# Changing a minibinder against a tetratricopeptide repeat-like protein

Our target was a bacterial tetratricopeptide repeat-like domain-containing protein.

Target sequence: MKFDYRLPVLIAVLAVASAYYNVTRRAVPPGITQEEHFKRAEELHSKILREDGSIDKNKVREALAEYKLALDASDLRLSAKSHIGAGQMNILEGDTSAAIAEWKNVSVILPGDFESLRAMKSIADAMKENGQKEDAKEWYKKIVSEFGDSKLPQAMKVIVNSTRKEMN

Starting minibinder: DKEYKEEAIVIVDLAYRFFDSFMEKEEKVSKKNIKRLKKFIKLLEKIVKNTKDSDFIKRFLKESKDLLAAIEEEREQ

In silico complex, binder last:
């Protein structure tokens, strides 16, 4: 009986190489994959409202999954926008607490910017709709305190003016 | 009992997303996107008309109209 160790050794080498390849093929450079996930999320998000005005709940779920994979992007504006989008998708899935948690990150990431103002407005509006009227008023006050005396682009003025009406 | 709250939230979000793109990229909002926003504002107006407890929707409707006016003003500059 002949026994040839070359074949068992080759099989072992290929098994090790295959295992190493499978483990390492998921390694993706930081930032590139997160930017792609953000772009996928934004495309899905743009399509959640159908032409008849109905909401595509499958695209909401898919956009949320893609935003979650972009939250830690090294590009701070991309990270902030991913938190805004994730919060919006969580609202549409009925998870108000998760939405508020996502939006709270935006002011840490981009203080003083439009994204921060938009996120704070979203927090306050969500709290108001959730029956947390006093908490909502505190957030509306924060908005006016931070943005109310600034010369603002027109879009930011719309948010601040709407906020002043909600404080009453 | 359908309150259309999700639809109102999405329509206001659409208006904000158009403004955010303009503020970031200095690109004017396209006429196609303005037409789309106007279509959804008309949907909100119809919902307000047909919904008894519509204070939530009325707030977002006003906000959407104010955002549309701001978008159109920026386009004219």
């Amino acid at each position: 009986m002949k026994f040839d160790y070359r074949l068992p050794v080759l099989i072992a080498v290929l098994a090790v190489a295959s295992a190493y390849y499978n483990v390492t093929r998921r390694a993706v450079p930081p930032g590139i994959t997160q930017e792609e996930h953000f772009k996928r999320a934004e495309e899905l998000h743009s399509k959640i409202l159908r032409e008849d005005g109905s909401i595509d709940k499958n695209k909401v779920r898919e956009a949320l999954a893609e935003y979650k994979l972009a939250l830690d992007a090294s590009d701070l504006r991309l990270s902030a926008k991913s938190h805004i989008g994730a919060g919006q998708m969580n609202i549409l899935e009925g998870d108000t607490s998760a939405a508020i948690a996502e939006w709270k990150n935006v002011s840490v990431i981009l203080p003083g910017d439009f994204e921060s103002l938009r996120a704070m407005k979203s927090i306050a509006d969500a709290m108001k709709e959730n029956g947390q009227k006093e908490d909502a008023k505190e957030w509306y006050k924060k908005i006016v305190s931070e943005f109310g005396d600034s010369k603002l682009p027109q879009a930011m003025k719309v948010i601040v003016n709407s906020t002043r009406k909600e404080m009453n | 009992d359908k309150e259309y709250k999700e639809e109102a939230i999405v329509i206001v979000d659409l208006a904000y997303r158009f403004f955010d793109s303009f503020m970031e990229k200095e690109e004017k909002v396209s006429k196609k996107n303005i037409k789309r926003l106007k279509k959804f504002i008309k949907l909100l107006e119809k919902i307000v008309k047909n919904t008894k407890d519509s204070d939530f929707i009325k707030r977002f409707l006003k906000e959407s109209k104010d955002l549309l006016a701001a978008i159109e003003e920026e386009r004219e500059q």

Every structure and every effect on binding described here was computed, not measured.

## Round 1: V10W and D20M

We began with V10W and D20M in the binder's first helix, and the predicted effect was strongly unfavorable. In the parent, meaning the best design so far, V10 nestled among the target's I48, L49, I55 and L92, while D20 formed a salt bridge with target K81. The variant could not be placed reliably. Tryptophan may have overfilled that hydrophobic patch, but methionine also removed a charge, so we could not separate their effects.

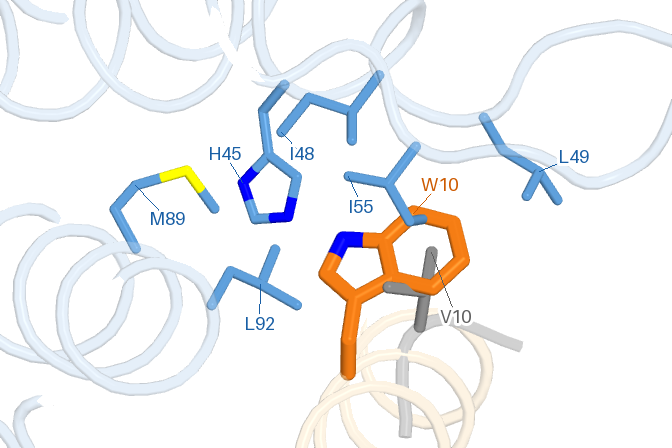
V10W beside target I48, L49, I55 and L92, with the old side chain gray, the new one orange and target residues blue. Here and below, any dashes link polar atoms that lie close in one sampled model; only those that persist from model to model count as bonds in the text.

## Round 2: Y16F and E73D

The Y16F, E73D variant was predicted to bind far less avidly than the parent. Y16, in helix 1, had rested against target R118 and I159, whereas E73, in helix 3, only grazed target Q154. No dependable binding arrangement emerged, and the old contacts did not explain why such conservative changes cost so much.

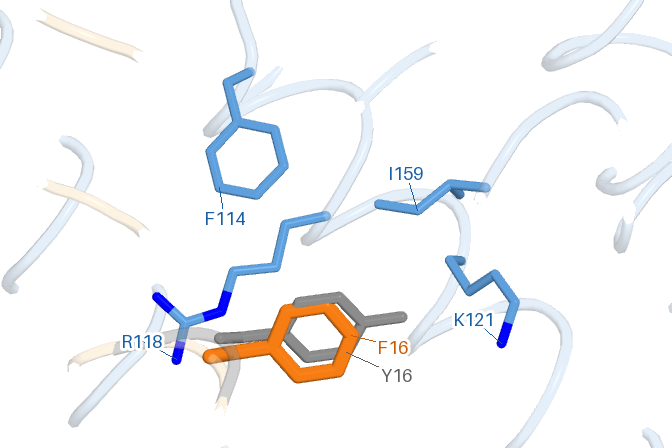
Y16F with target F114, R118, K121 and I159.

## Round 3: K5D and E63S

With K5D and E63S, modelled recognition of the target was far poorer than in the parent. K5 in helix 1 had paired with target E129, and E63 in helix 3 with target K121. Reversing one charge and removing the other plausibly spoiled that complementarity, although the new complex was too uncertain to inspect.

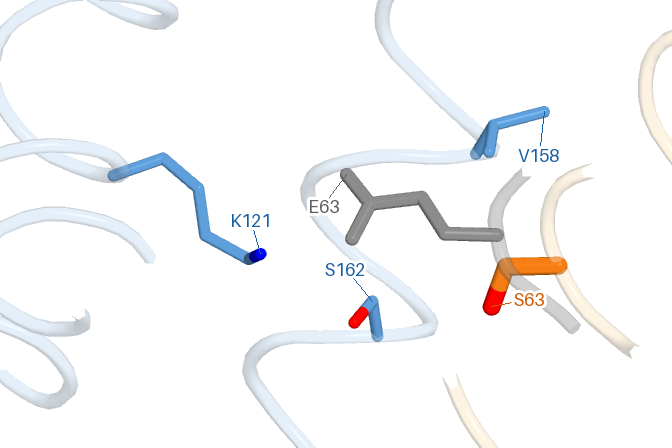
E63S, laid onto the parent's pose, near target K121, V158 and S162.

## Round 4: D13K and F60V

Grafting D13K and F60V onto the parent greatly loosened its predicted grip. D13, midway along helix 1, had hydrogen-bonded to target H45, touched Q88 and formed a salt bridge with R118. Binder F60, in helix 3, merely brushed target D125. Lysine facing arginine was the natural suspect, but the variant had no trustworthy placement, and shrinking F60 might also have disturbed the binder's fold.

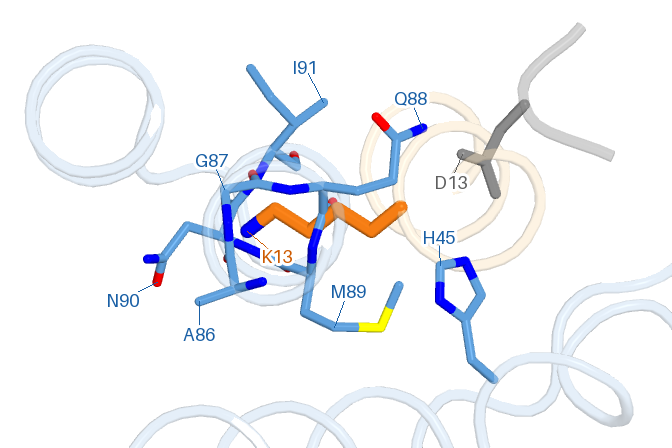
D13K, superimposed on the parent's pose, near target H45, Q88 and I91.

## Round 5: F19L and M23Y

Taken together, F19L and M23Y appeared to disfavor binding strongly in the prediction. Both sat in helix 1. F19 had leaned on target A155, while leucine met F114 instead. Tyrosine kept methionine's target partners, F114, P153 and M156. A larger, more polar ring may have fitted poorly beside the new leucine, but the contacts offered little explanation for so large a loss.

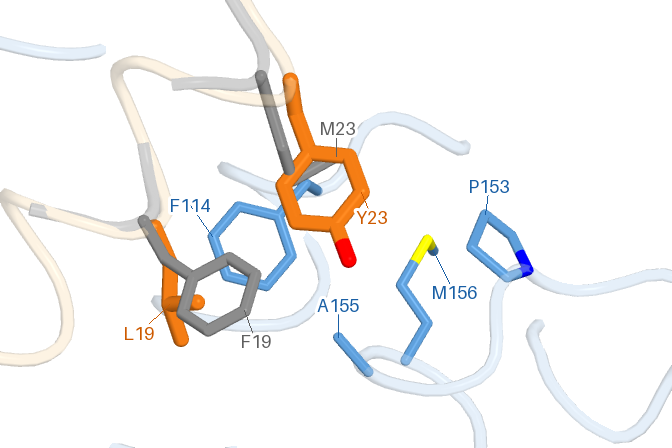
M23Y and F19L with target F114, P153, A155 and M156.

## Round 6: F19L and S21E

Next came F19L with S21E, and the computed effect was about neutral, so the parent stayed. This time leucine preserved the contact with target A155, while position 21, also in helix 1, made no lasting target contact before or after. That suggested leucine at 19 was tolerable in itself.

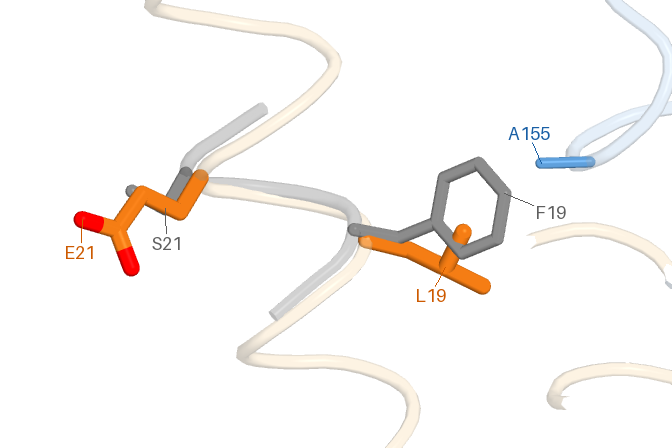
F19L and S21E with target A155.

## Round 7: D20N and E24K

The D20N, E24K variant was expected to bind less avidly than the parent. Both acids, late in helix 1, had paired with target K81. Asparagine now hydrogen-bonded to target E115, and lysine formed a salt bridge with E115 but lay near the positive R77. Binder E26 picked up target K81, perhaps too little compensation for the lost pairings and new repulsion.

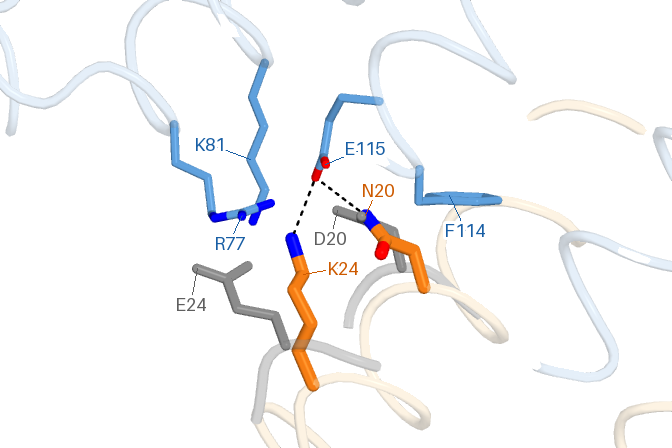
E24K and D20N among target R77, K81, F114 and E115.

## Round 8: E6N and E7K

In the E6N, E7K variant, predicted recognition improved, and this became our new parent. Near the start of helix 1, N6 stayed against target L92 but gave up glutamate's salt bridge to K57. Binder position 7 moved from target I55 to G53, and binder F19 gained contact with target Q154. Less negative charge near the target loop carrying E51 may have helped, though the contacts gave no clear reason.

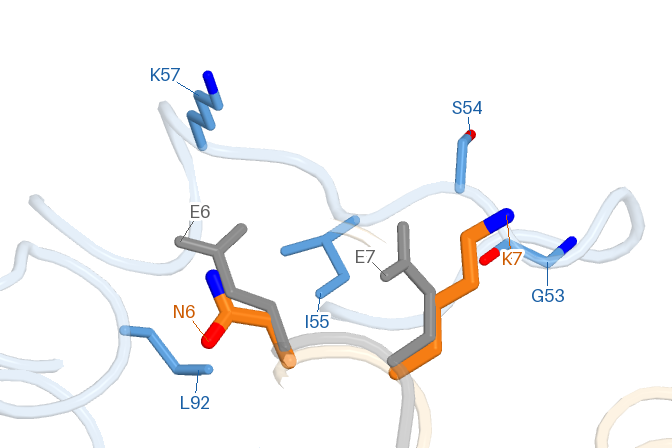
E6N and E7K near target G53, I55, K57 and L92.

## Round 9: F19L and A70V

Adding F19L and A70V to that parent tightened its modelled grip, and both were carried forward. L19 kept target A155 but let go of Q154, which binder position 70, in helix 3, still touched. Valine's extra bulk may have complemented the smaller residue at 19, although A70V was never tried alone. The gain came despite lost contacts between binder K39 and target E51, and between binder L67 and target A155.

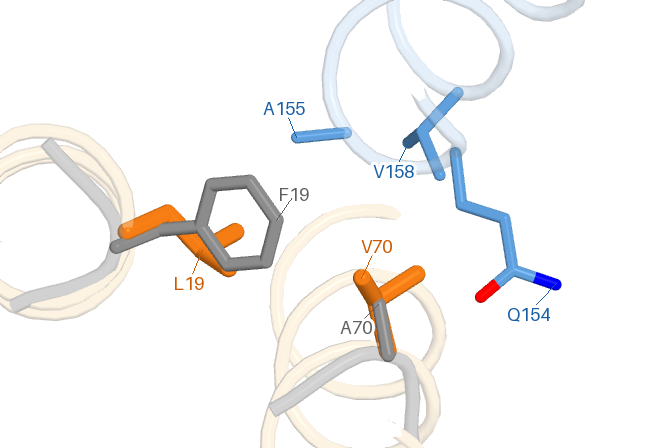
F19L and A70V beside target Q154, A155 and V158.

## Round 10: F40L and F56L

As a pair, F40L and F56L were predicted to disfavor binding heavily. F40 in helix 2 had lain against target L49, and F56 in helix 3 against target E129. Neither leucine held a steady contact, the binder shifted, and its R59 lost the salt bridge to target E166. Leucine was still hydrophobic, so the reach or shape of at least one ring probably mattered.

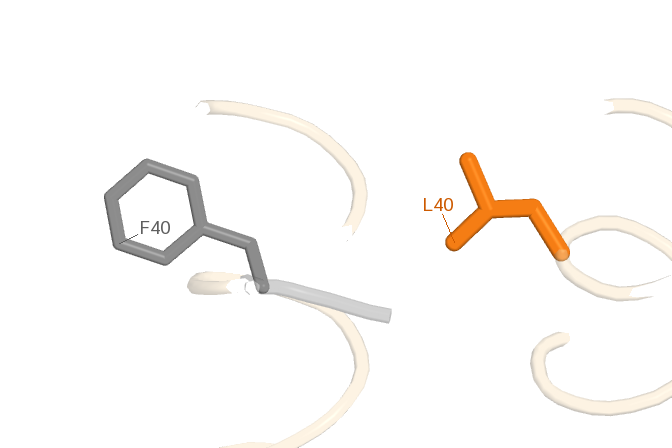
F40L, with the parent laid onto the new pose and no target residue near enough to draw.

## Round 11: D20P and R59H

For D20P with R59H, the computed effect was sharply unfavorable. Proline still touched target F114 but lost the pairing with K81. In helix 3, histidine replaced arginine's salt bridges to target D125 and E166 with a hydrogen bond to E166, and the binder moved. Proline also lacks the backbone amide hydrogen that helices rely on, so distortion of helix 1 may have compounded the lost charges.

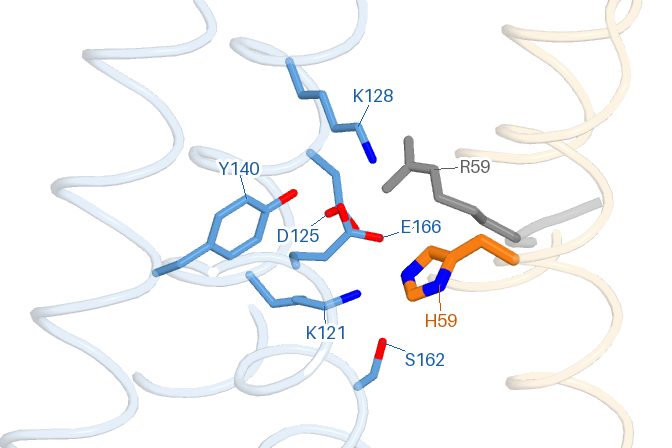
R59H near target D125, K128 and E166.

## Round 12: E24W and E63N

The E24W, E63N variant was predicted to bind much more weakly than the parent. Binder E24 had paired with target K81, and binder E63 with target K121. Tryptophan instead settled against target D113 and F114, displacing or at least accompanying the loss of binder D20's contact with F114, and asparagine hydrogen-bonded to target S162. These new contacts apparently could not replace the salt bridges.

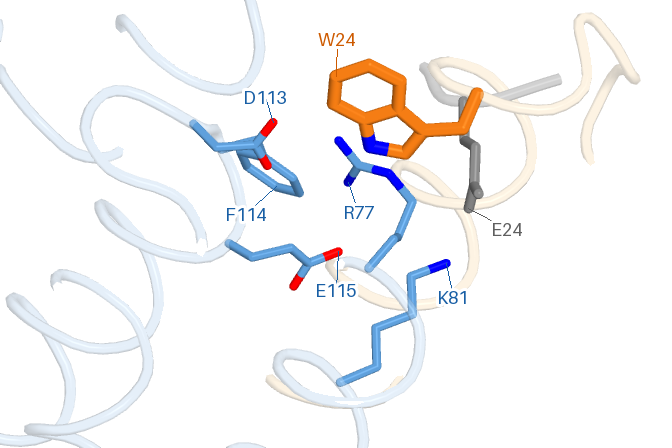
E24W with target R77, K81, D113 and F114.

## Round 13: V10I and D20S

With V10I and D20S, modelled recognition was better than in the parent, and we carried both forward. Isoleucine brought one more carbon to the target's I48, L49, I55 and L92, plausibly filling that patch more snugly. Serine surrendered the bridge to target K81, but turned a like-charge encounter with E115 into a hydrogen bond. Binder K39 also regained its bridge to target E51. Either change could have driven the gain.

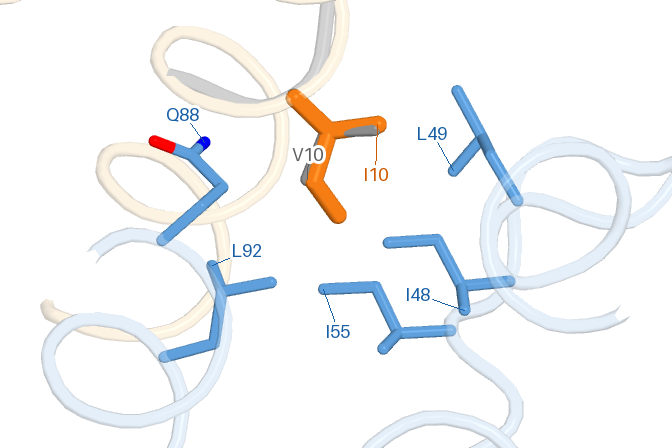
V10I among target I48, L49, I55 and L92.

## Round 14: Y16W and R17K

Putting Y16W and R17K into the new parent loosened its predicted hold. In the middle of helix 1, tryptophan retained target R118 and I159 and added F114. Lysine kept the salt bridge to target E42 and the contact with H45, but lost arginine's hydrogen bond to the E42 backbone. That loss, or an awkward fit for the larger ring, may have been responsible.

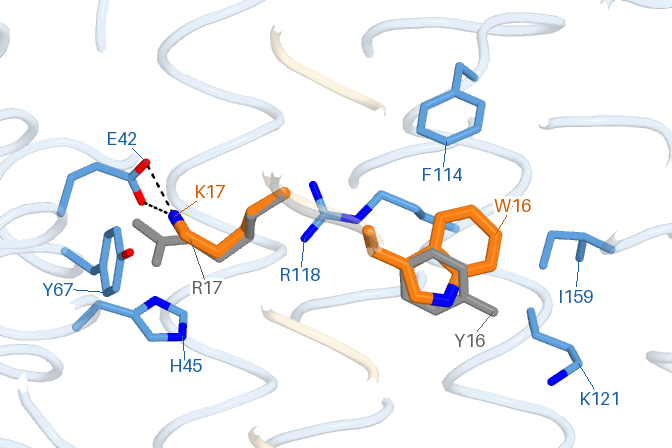
Y16W and R17K with target E42, H45, F114, R118 and I159.

## Round 15: D1S and M23Y

Together, D1S and M23Y appeared binding-neutral in the prediction, and the parent stood. Position 1, in the binder's terminal loop, never steadily engaged the target. Tyrosine kept target F114 but exchanged P153 and M156 for A155, hydrogen-bonding to its backbone. Set beside round 5, this suggested that tolerance for tyrosine depended on its surroundings.

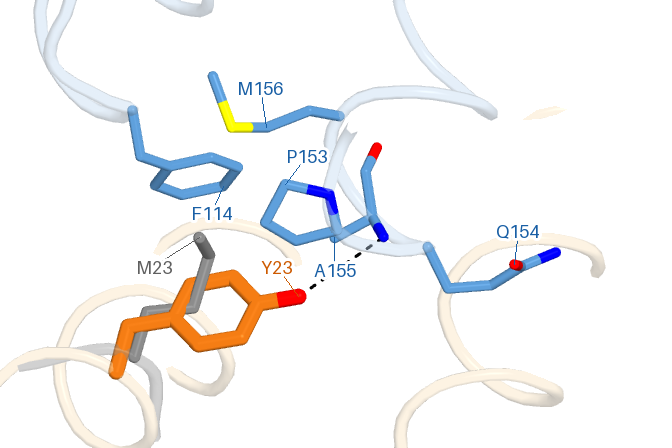
M23Y near target F114, P153, A155 and M156.

## The resulting design

The best design was the one from round 13, carrying E6N, E7K, V10I, F19L, D20S and A70V. It was predicted to bind far better than the start, with a confidently modelled interface.

Final sequence: DKEYKNKAIIIVDLAYRFLSSFMEKEEKVSKKNIKRLKKFIKLLEKIVKNTKDSDFIKRFLKESKDLLAVIEEEREQ

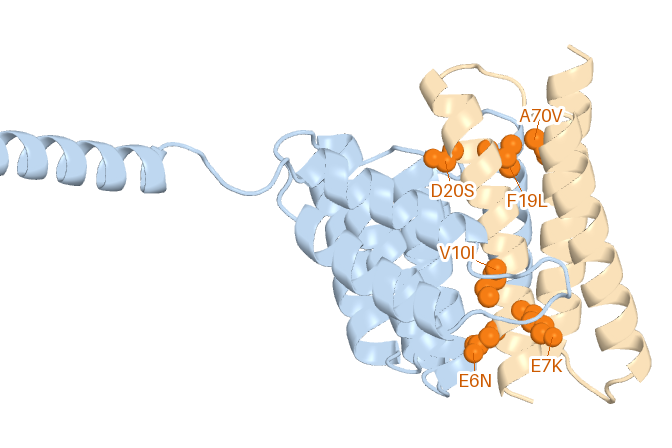
The whole final complex, with the target pale blue, the binder pale orange and side chains that differ from the start as orange spheres.

## What this target wanted from a binder

So what did the predictions favor? Because changes came in pairs, our lessons about single positions remained inferences. Helix 1 carried most of the interface. Its I10 and I11, helped by F40 from helix 2, covered the target's hydrophobic patch around L49. Binder Y16, L19, M23 and V70 covered the surface around target F114 and P153 to I159. Moderate aliphatic side chains suited binder positions 10, 19 and 70.

Around that packing, the predictions favored matched charges: binder acids at 13, 24 and 63 facing target R118, K81 and K121, and binder K5, R17 and R59 facing target E129, E42 and E166. The favored design also had a neutral amide at 6, lysine at 7 and a small hydrogen-bond donor at 20, so some salt bridges were dispensable.

The predictions argued against designs that reversed or removed those matched charges, put tryptophan at 10, 16 or 24, introduced proline into helix 1, or trimmed F40 and F56 together. Even conservative replacements of Y16 and R17 appeared only in variants expected to bind more weakly, so keeping tyrosine and arginine there was the favored choice.